Student: What surface does this nanobody cover on its target, a DinB family protein from the Terrabacteria group?

The target is: MDARAVIEDGISRGRGVVERALDGLDDSDLAYRPSPEANPIGWMAWHIGRVEDMHVADLMGEEQLWTAEGFHERFGMPPEGDNFGTGNSLEQVNEVHPPSVQSLREYYRAVADRTDRYVATLSDADLDRELDEPQWTPRPTVGVRLNSLIHHVAHHGAQIAYLRGLLDGRADS

The starting binder is: QVQLQESGGGLVQPGGSLRLSCAASGTDYNYFGMGWYRQAPGKERELVASILFRGIIKYAESVEGRFTISRDNVKNTLYLQMNSLKPEDTAMYYCRDELFESWGQGTQVTVSS

The two are predicted to dock like this:
């Protein structure tokens, strides 16, 4: 298996993790959090999509789907490309209100489909292209960035899966 | 796993300066970002400054123009230069890895006469 095939497999597994994490949720479940200061399920799913959208758009030199396809309007949010959730205060977290599980699915599927199309265009040499991010040493390459996205999706997808376990266990009691 | 160690805090007079350091060990191959947060007594932790992918830098409005976040790529160390310090800046300052959401133990900054 070459490097591109490994990345393709990781992206595909990440998509499966996110879709499984949302499967069977009601819209009201999106507000669930284990404490008032924690991030709710809806915010985490939005955050996963926003980070992937932004990074892949940057790698492609294109506008984010969030703004270009009007997803921000569907979420009732401003067209801000640089709010992807990182560093959000509790107030900012509480302002993220995905209207439905389906809206999160539609956004993430659009983002993941574009990621799949982008990765399919890459050669091994393309994966080694160094990014203009001098704040890091060594500078990341395209392949390193994509691998970092795989980790991000898995990390937050696992957090959602854990919260679902708490939510379902609560319902059983 | 990223391990974070803050240093450089202390007692300083209003108008003074401090430079906080955060040594990161383990890995930063994920390249998502790092930030400084602070928590004053009786308040929630708040973002002070962050440096994200492509060098995107964010500051809390209350510190913009006075604080500067930077990174030493060779030492893998995050810095917060704090100038024109005010009593309102008194807090425990924490370094954070934005991917793993892990925190250091913090370094105390106290601004008083």

Tutor: It covers a patch of helices and the loops flanking them. Every structure and outcome we discuss comes from computation, not measurement. Numbering is sequential along each chain, rather than by an antibody scheme. Each candidate edits the parent, the best binder so far.

Student: The first candidate has Asp28 to Leu, Asn30 to Asp, Tyr31 to Arg and Phe32 to Pro, all in CDR1. Residues 28 and 30 lack steady contacts, Tyr31 lies against target Trp136, Pro140 and Val144, and Phe32 fills a pocket of target Val51, His55, Ser148, Leu149 and His152. Does this improve or spoil binding?

Tutor: It is predicted to spoil it badly, leaving no reliable pose. Losing both rings is a plausible cause, though no edit is isolated.

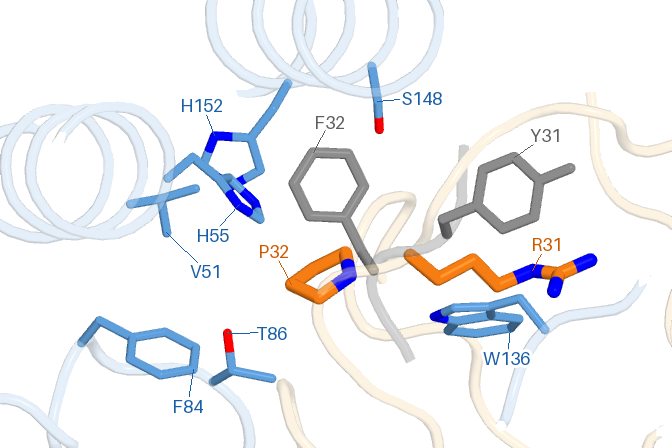
Phe32 to Pro and Tyr31 to Arg near target Val51, Trp136 and His152, with old side chains gray, new ones orange and target residues blue. Here and below, any dashes link polar atoms that lie close in one sampled model; only those that persist from model to model count as bonds in the text.

Student: With Gly33 to Gln in CDR1 and Gly55 to Asn in CDR2, would it hold more firmly? The glycines graze target Trp136 and Gln135, respectively.

Tutor: No, far less firmly in the prediction, with no dependable placement. Either site may need glycine's smallness or backbone freedom.

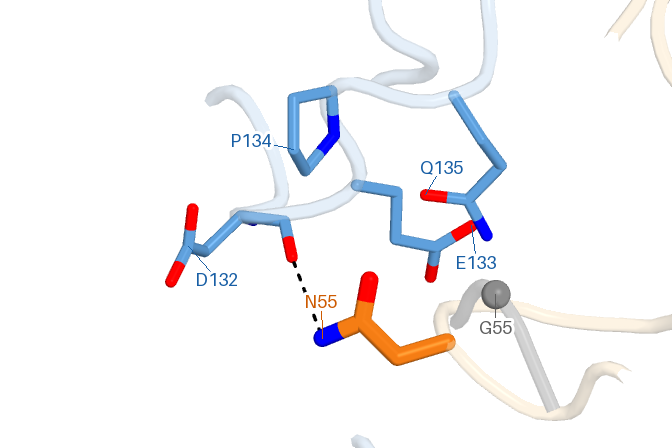
Gly55 to Asn beside target Glu133, Pro134 and Gln135.

Student: Imagine Asp28 to Gln, Phe32 to Tyr, Phe53 to Tyr and Arg54 to Asn. In CDR2, Phe53 rests against target Met54, His55, Asp58 and Phe84, and Arg54 forms a salt bridge with that Asp58. How does affinity compare?

Tutor: Predicted affinity is much lower, and the pose is uncertain. A hydroxyl might suit Phe32's pocket poorly, but the four edits cannot be separated.

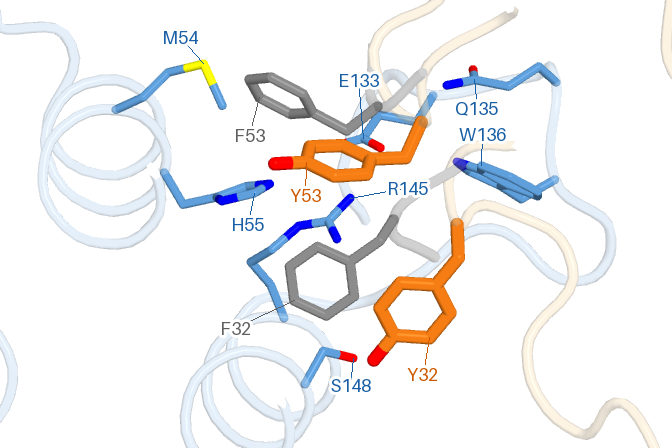
Phe53 to Tyr and Phe32 to Tyr, overlaid on the parent's pose near target Met54, His55 and Ser148.

Student: Is Tyr31 to Phe alone better or worse? Besides its ring contacts, Tyr31 hydrogen-bonds to the backbone of target Pro138.

Tutor: Better, by the prediction, so this becomes the parent. Phe31 gives up that bond but keeps target Trp136, Pro140 and Val144, plus a backbone hydrogen bond to target Arg145. Perhaps the hydroxyl's bond does not repay the cost of shedding water.

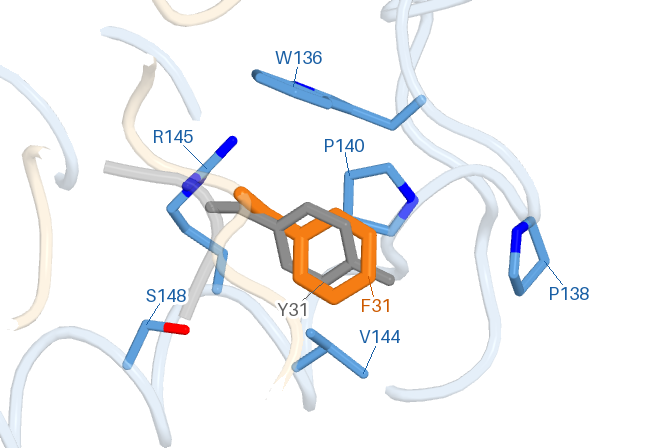
Tyr31 to Phe among target Trp136, Pro138, Pro140 and Val144.

Student: Are Ile56 to Lys and Glu98 to Asn expected to increase affinity? Ile56 in CDR2 has no regular partner, and Glu98 in CDR3 touches target Thr86.

Tutor: No, a decrease is expected. Lys56 gains a salt bridge to target Asp82 and Asn98 keeps Thr86, while binder Ile51 loses target Gln135. These contacts do not clearly explain the drop.

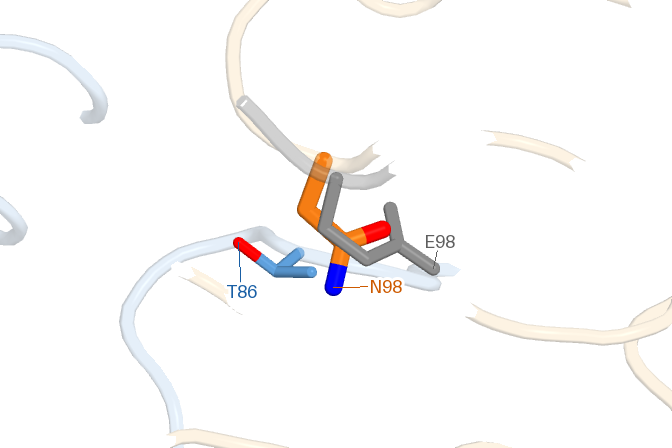
Glu98 to Asn beside target Thr86.

Student: Do Gly33 to Glu and CDR3's Arg96 to Ser help or harm? The old residues only brush target Trp136 and Gly87, respectively.

Tutor: They do great harm in the model, and no trustworthy pose emerges. Both replacements of Gly33 fare badly, suggesting little room there, although each has a companion edit.

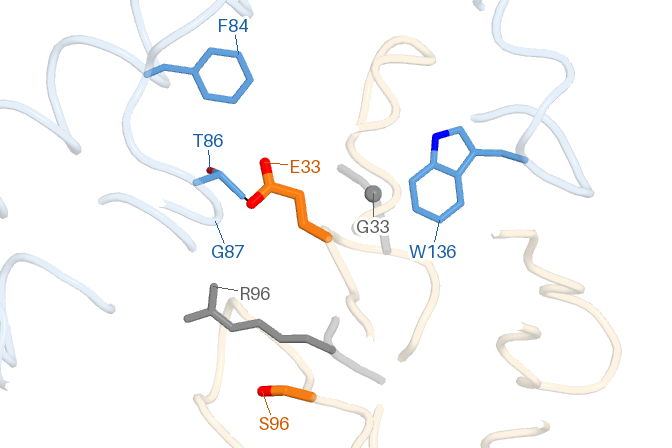
Gly33 to Glu and Arg96 to Ser near target Thr86, Gly87 and Trp136.

Student: Would Arg54 to Leu with Glu101 to Ser give a firmer hold? Arg54 pairs with target Asp58, and Glu101 in CDR3 hydrogen-bonds to target His156.

Tutor: No, the computed hold is weaker. The binder sits differently, with Leu54 against target His55, Ser148, Leu149 and His152, and Ser101 without a steady partner. Leucine may be drawn toward the pocket Phe32 fills in the parent.

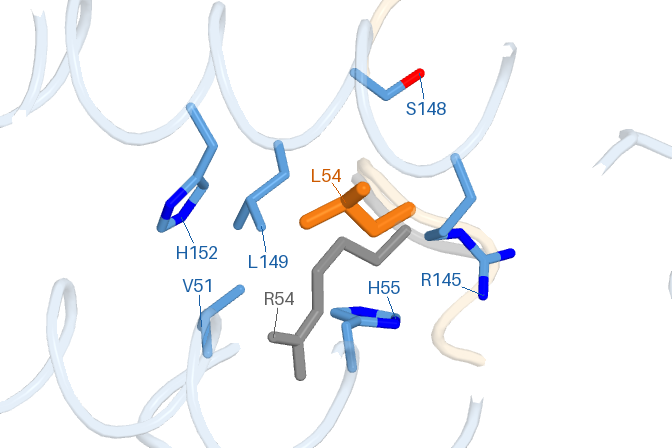
Arg54 to Leu, with the parent overlaid on the new pose near target His55, Leu149 and His152.

Student: Suppose the only edit is Phe32 to Asn. The ring sits in that pocket, also touching target Arg145. What happens to affinity?

Tutor: It falls sharply in the prediction, with no credible pose. This parent apparently relies on the ring, and a small amide cannot fill the same space.

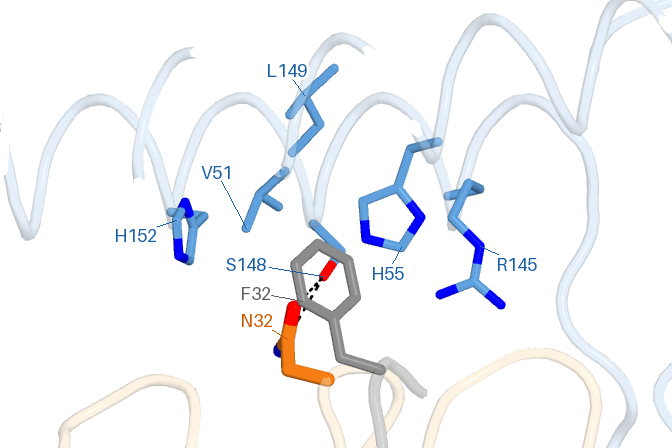
Phe32 to Asn among target Val51, His55, Leu149 and His152.

Student: Would I do better or worse ordering Phe31 to His with Phe32 to Ser? Phe31 lies by target Trp136, Pro140 and Val144, while Phe32 holds the pocket.

Tutor: Much worse, the model says, and it cannot place the binder reliably. Both nonpolar anchors turn polar, and losing Phe32 might suffice.

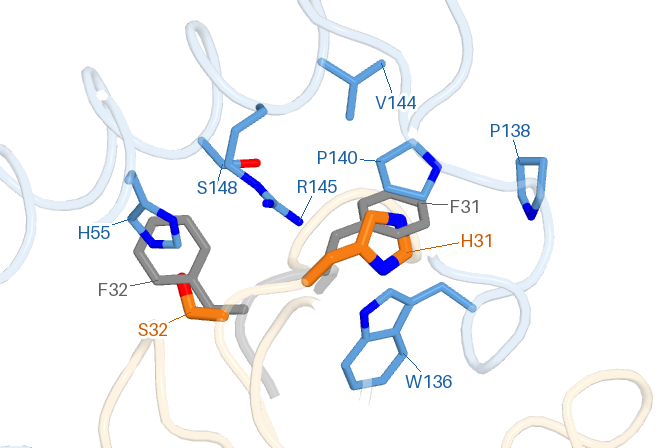
Phe31 to His and Phe32 to Ser near target His55, Trp136 and Val144.

Student: Should affinity rise with Asn30 to Gly, Arg54 to Asn, Ile56 to Lys and Glu98 to Asn? Asn30 skims target Trp136, Arg54 pairs with target Asp58, Ile56 is free, and Glu98 meets target Thr86.

Tutor: Yes, a rise is expected, and all four carry forward. The salt bridge goes, Lys56 has no steady partner, Asn98 keeps Thr86, and Gly30 and Asn54 touch only lightly. However, binder Phe53 gains backbone hydrogen bonds to target Gln135 and Trp136, and binder Ile51 shifts onto Trp136. Since the edits at 56 and 98 lose as a pair, those at 30 or 54 probably help the loops settle.

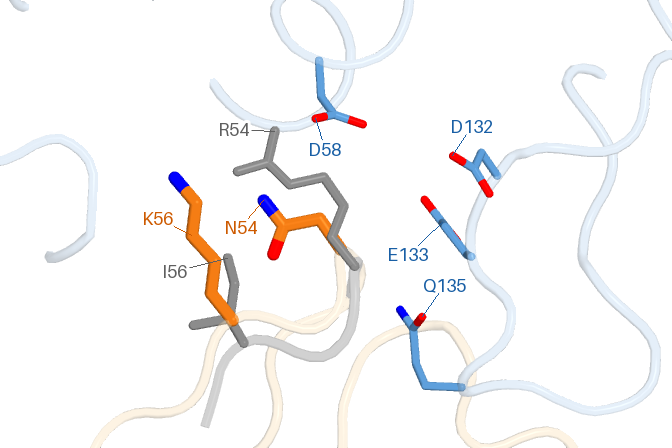
Arg54 to Asn and Ile56 to Lys near target Asp58, Glu133 and Gln135.

Student: Do Asp28 to Ile and Phe32 to Asn together improve or spoil binding? Asp28 has no lasting contact, and Phe32 still occupies the pocket.

Tutor: They are predicted to improve it, making a new parent. Ile28 lies against target Trp136, and Asn32 hydrogen-bonds to target His152. Binder Phe31 leaves the Trp136 patch and takes over the pocket, while binder Tyr29 reaches target Val144. This rearrangement may be why Asn32 is now tolerated, though both Ile28 and the changed parent could contribute.

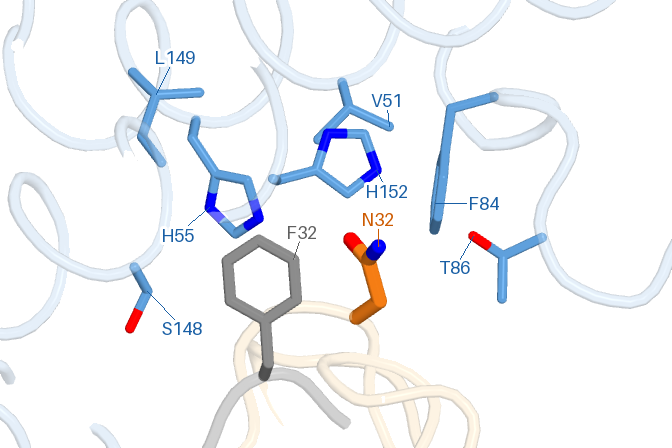
Phe32 to Asn near target Val51, His55, Thr86 and His152.

Student: Would Gly30 to Ile with Asn32 to Phe grip more firmly? Gly30 grazes target Trp136 and Arg145, and Asn32 bonds to target His152.

Tutor: No, less firmly, as modelled. Ile30 meets Trp136, Phe32 reclaims the pocket, Phe31 returns to its old patch, and Ile28 loses Trp136. The two rings seem to compete for one site.

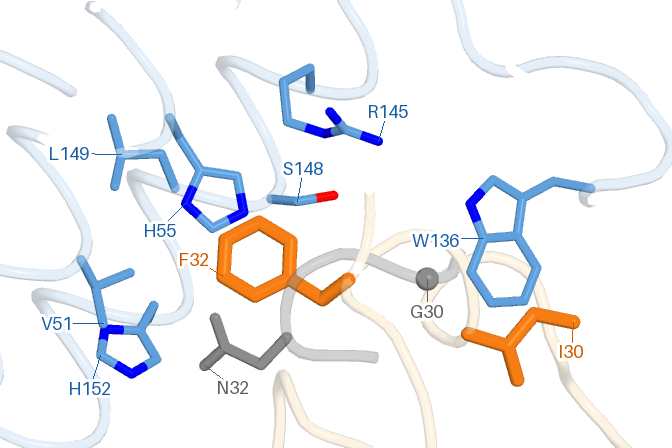
Asn32 to Phe and Gly30 to Ile near target His55, Trp136 and His152.

Student: Picture just Phe31 to Trp. Phe31 now contacts target Val51, His55, Arg145, Ser148, Leu149 and His152. How does affinity compare?

Tutor: Predicted affinity is lower. Trp31 sits outside the pocket, against target Trp136, Pro138, Pro140 and Val144, hydrogen-bonding to Pro138's backbone. Binder Asn32 loses its bond to target His152. The indole may be too large or too polar for the pocket.

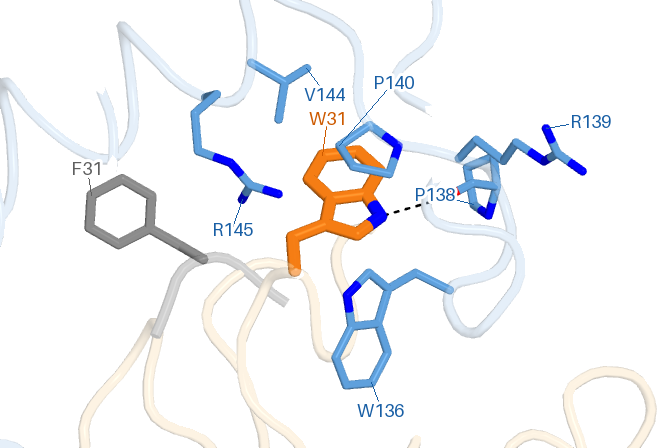
Phe31 to Trp, with the parent overlaid on the new pose near target Trp136, Pro138 and Val144.

Student: Is Gly30 to Gln better or worse? The glycine has only glancing contact with target Trp136 and Arg145.

Tutor: Far worse, according to the prediction. Gln30 leans on Trp136, but binder Ile28 loses it, Tyr29 leaves target Val144, and Asn32 releases target His152. As with Ile30, a side chain here appears to displace Ile28.

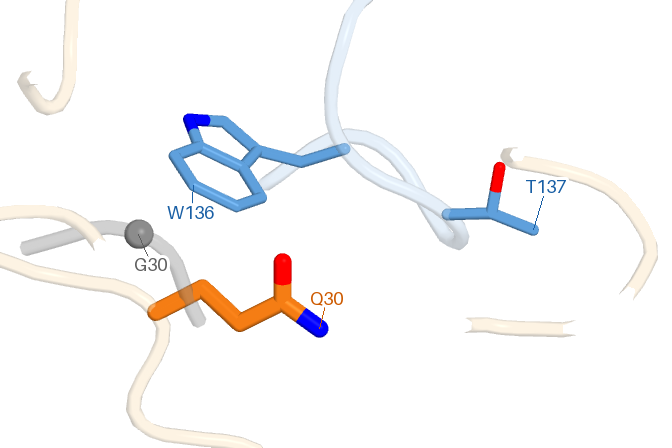
Gly30 to Gln beside target Trp136 and Thr137.

Student: Are Asn32 to Met and Phe53 to Tyr expected to raise affinity? Asn32 bonds to target His152, and Phe53 lies against target Met54, His55 and Asp58.

Tutor: Yes, an increase is expected, and both enter the parent. Met32 nestles against target Val51, Phe84 and Thr86, while Tyr53 keeps its predecessor's contacts. Flexible methionine plausibly adds nonpolar contact without evicting Phe31, but neither edit is tested alone.

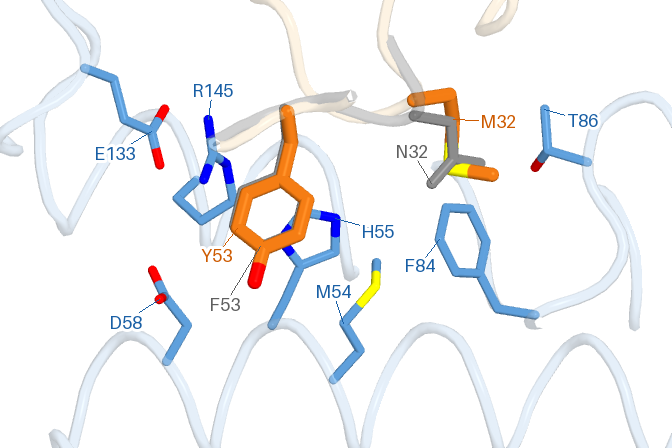
Phe53 to Tyr and Asn32 to Met near target Met54, Asp58, Phe84 and Thr86.

Student: Do Phe31 to Tyr and Tyr53 to Phe help or spoil binding? Phe31 fills the pocket, and Tyr53 covers target Met54, His55 and Asp58.

Tutor: They spoil it severely in the prediction. Phe53 keeps those contacts, but Tyr31 moves out and bonds to the backbone of target Pro138. Met32 slides toward the pocket, and Ile28 and Tyr29 lose their partners. Since earlier parents tolerate Phe53, I suspect the hydroxyl at 31.

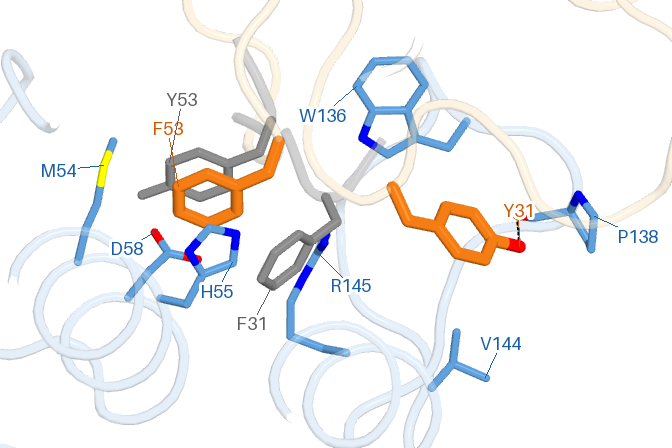
Phe31 to Tyr and Tyr53 to Phe near target His55, Asp58, Trp136 and Pro138.

Student: Would Tyr29 to Phe with Tyr53 to Leu hold more firmly? Tyr29 touches target Val144, and Tyr53 still covers target Met54, His55 and Asp58.

Tutor: No, the computed hold is far weaker, without a convincing pose. One edit removes a hydroxyl and the other a ring, and either could matter.

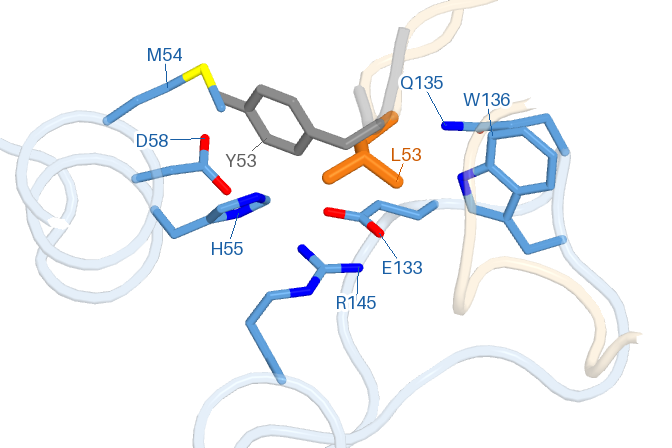
Tyr53 to Leu, overlaid on the parent's pose near target Met54, His55 and Asp58.

Student: And how does affinity compare with only Tyr53 to Leu, at those same contacts?

Tutor: It is predicted to be much lower, again with no reliable placement. This edit suffices for the drop, leaving Phe29 unjudged. Branched leucine probably cannot replace a flat ring across those helical residues.

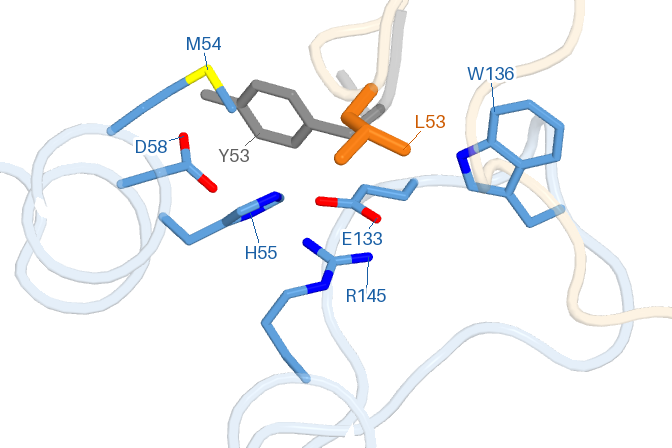
Tyr53 to Leu alone, overlaid on the parent's pose near target Met54, His55 and Asp58.

Student: Which design comes out best overall?

Tutor: The parent carrying Ile28, Gly30, Phe31, Met32, Tyr53, Asn54, Lys56 and Asn98. It is predicted to bind far better than the start, with a confidently modelled interface.

Its sequence is: QVQLQESGGGLVQPGGSLRLSCAASGTIYGFMGMGWYRQAPGKERELVASILYNGKIKYAESVEGRFTISRDNVKNTLYLQMNSLKPEDTAMYYCRDNLFESWGQGTQVTVSS

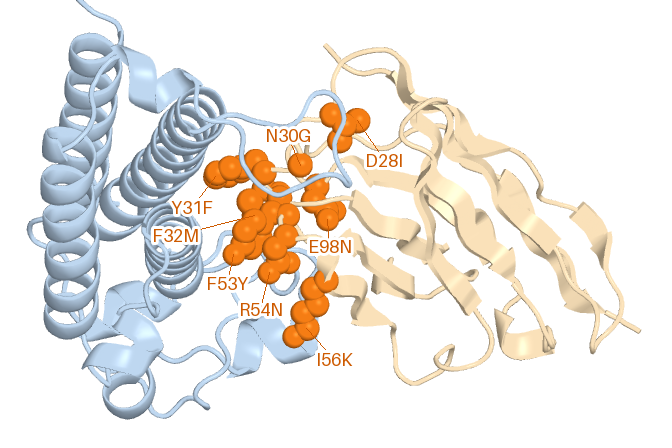
The final complex, with the target pale blue, the binder pale orange and side chains that differ from the start as orange spheres.

Student: So what does this target want from a binder?

Tutor: The predictions favor one phenylalanine in the pocket around target Val51, His55, Leu149 and His152, best supplied from binder position 31, with flexible, nonpolar Met32 alongside. They favor an aromatic ring at binder 53, over target Met54, His55 and Asp58, with its backbone bonded to target Gln135 and Trp136. That tryptophan gathers nonpolar partners, binder Ile28, Met34 and Ile51, and glycine at 30 seems to leave room for Ile28.

Framework Arg71 and Asn73 hydrogen-bond to the same target loop, and binder Lys56 and Lys58 pair with target Asp82, though their individual worth is untested. The predictions discourage Tyr or Trp at binder 31, a competing ring at 32, larger residues at 30, leucine at 53 and, less certainly, replacing Gly33.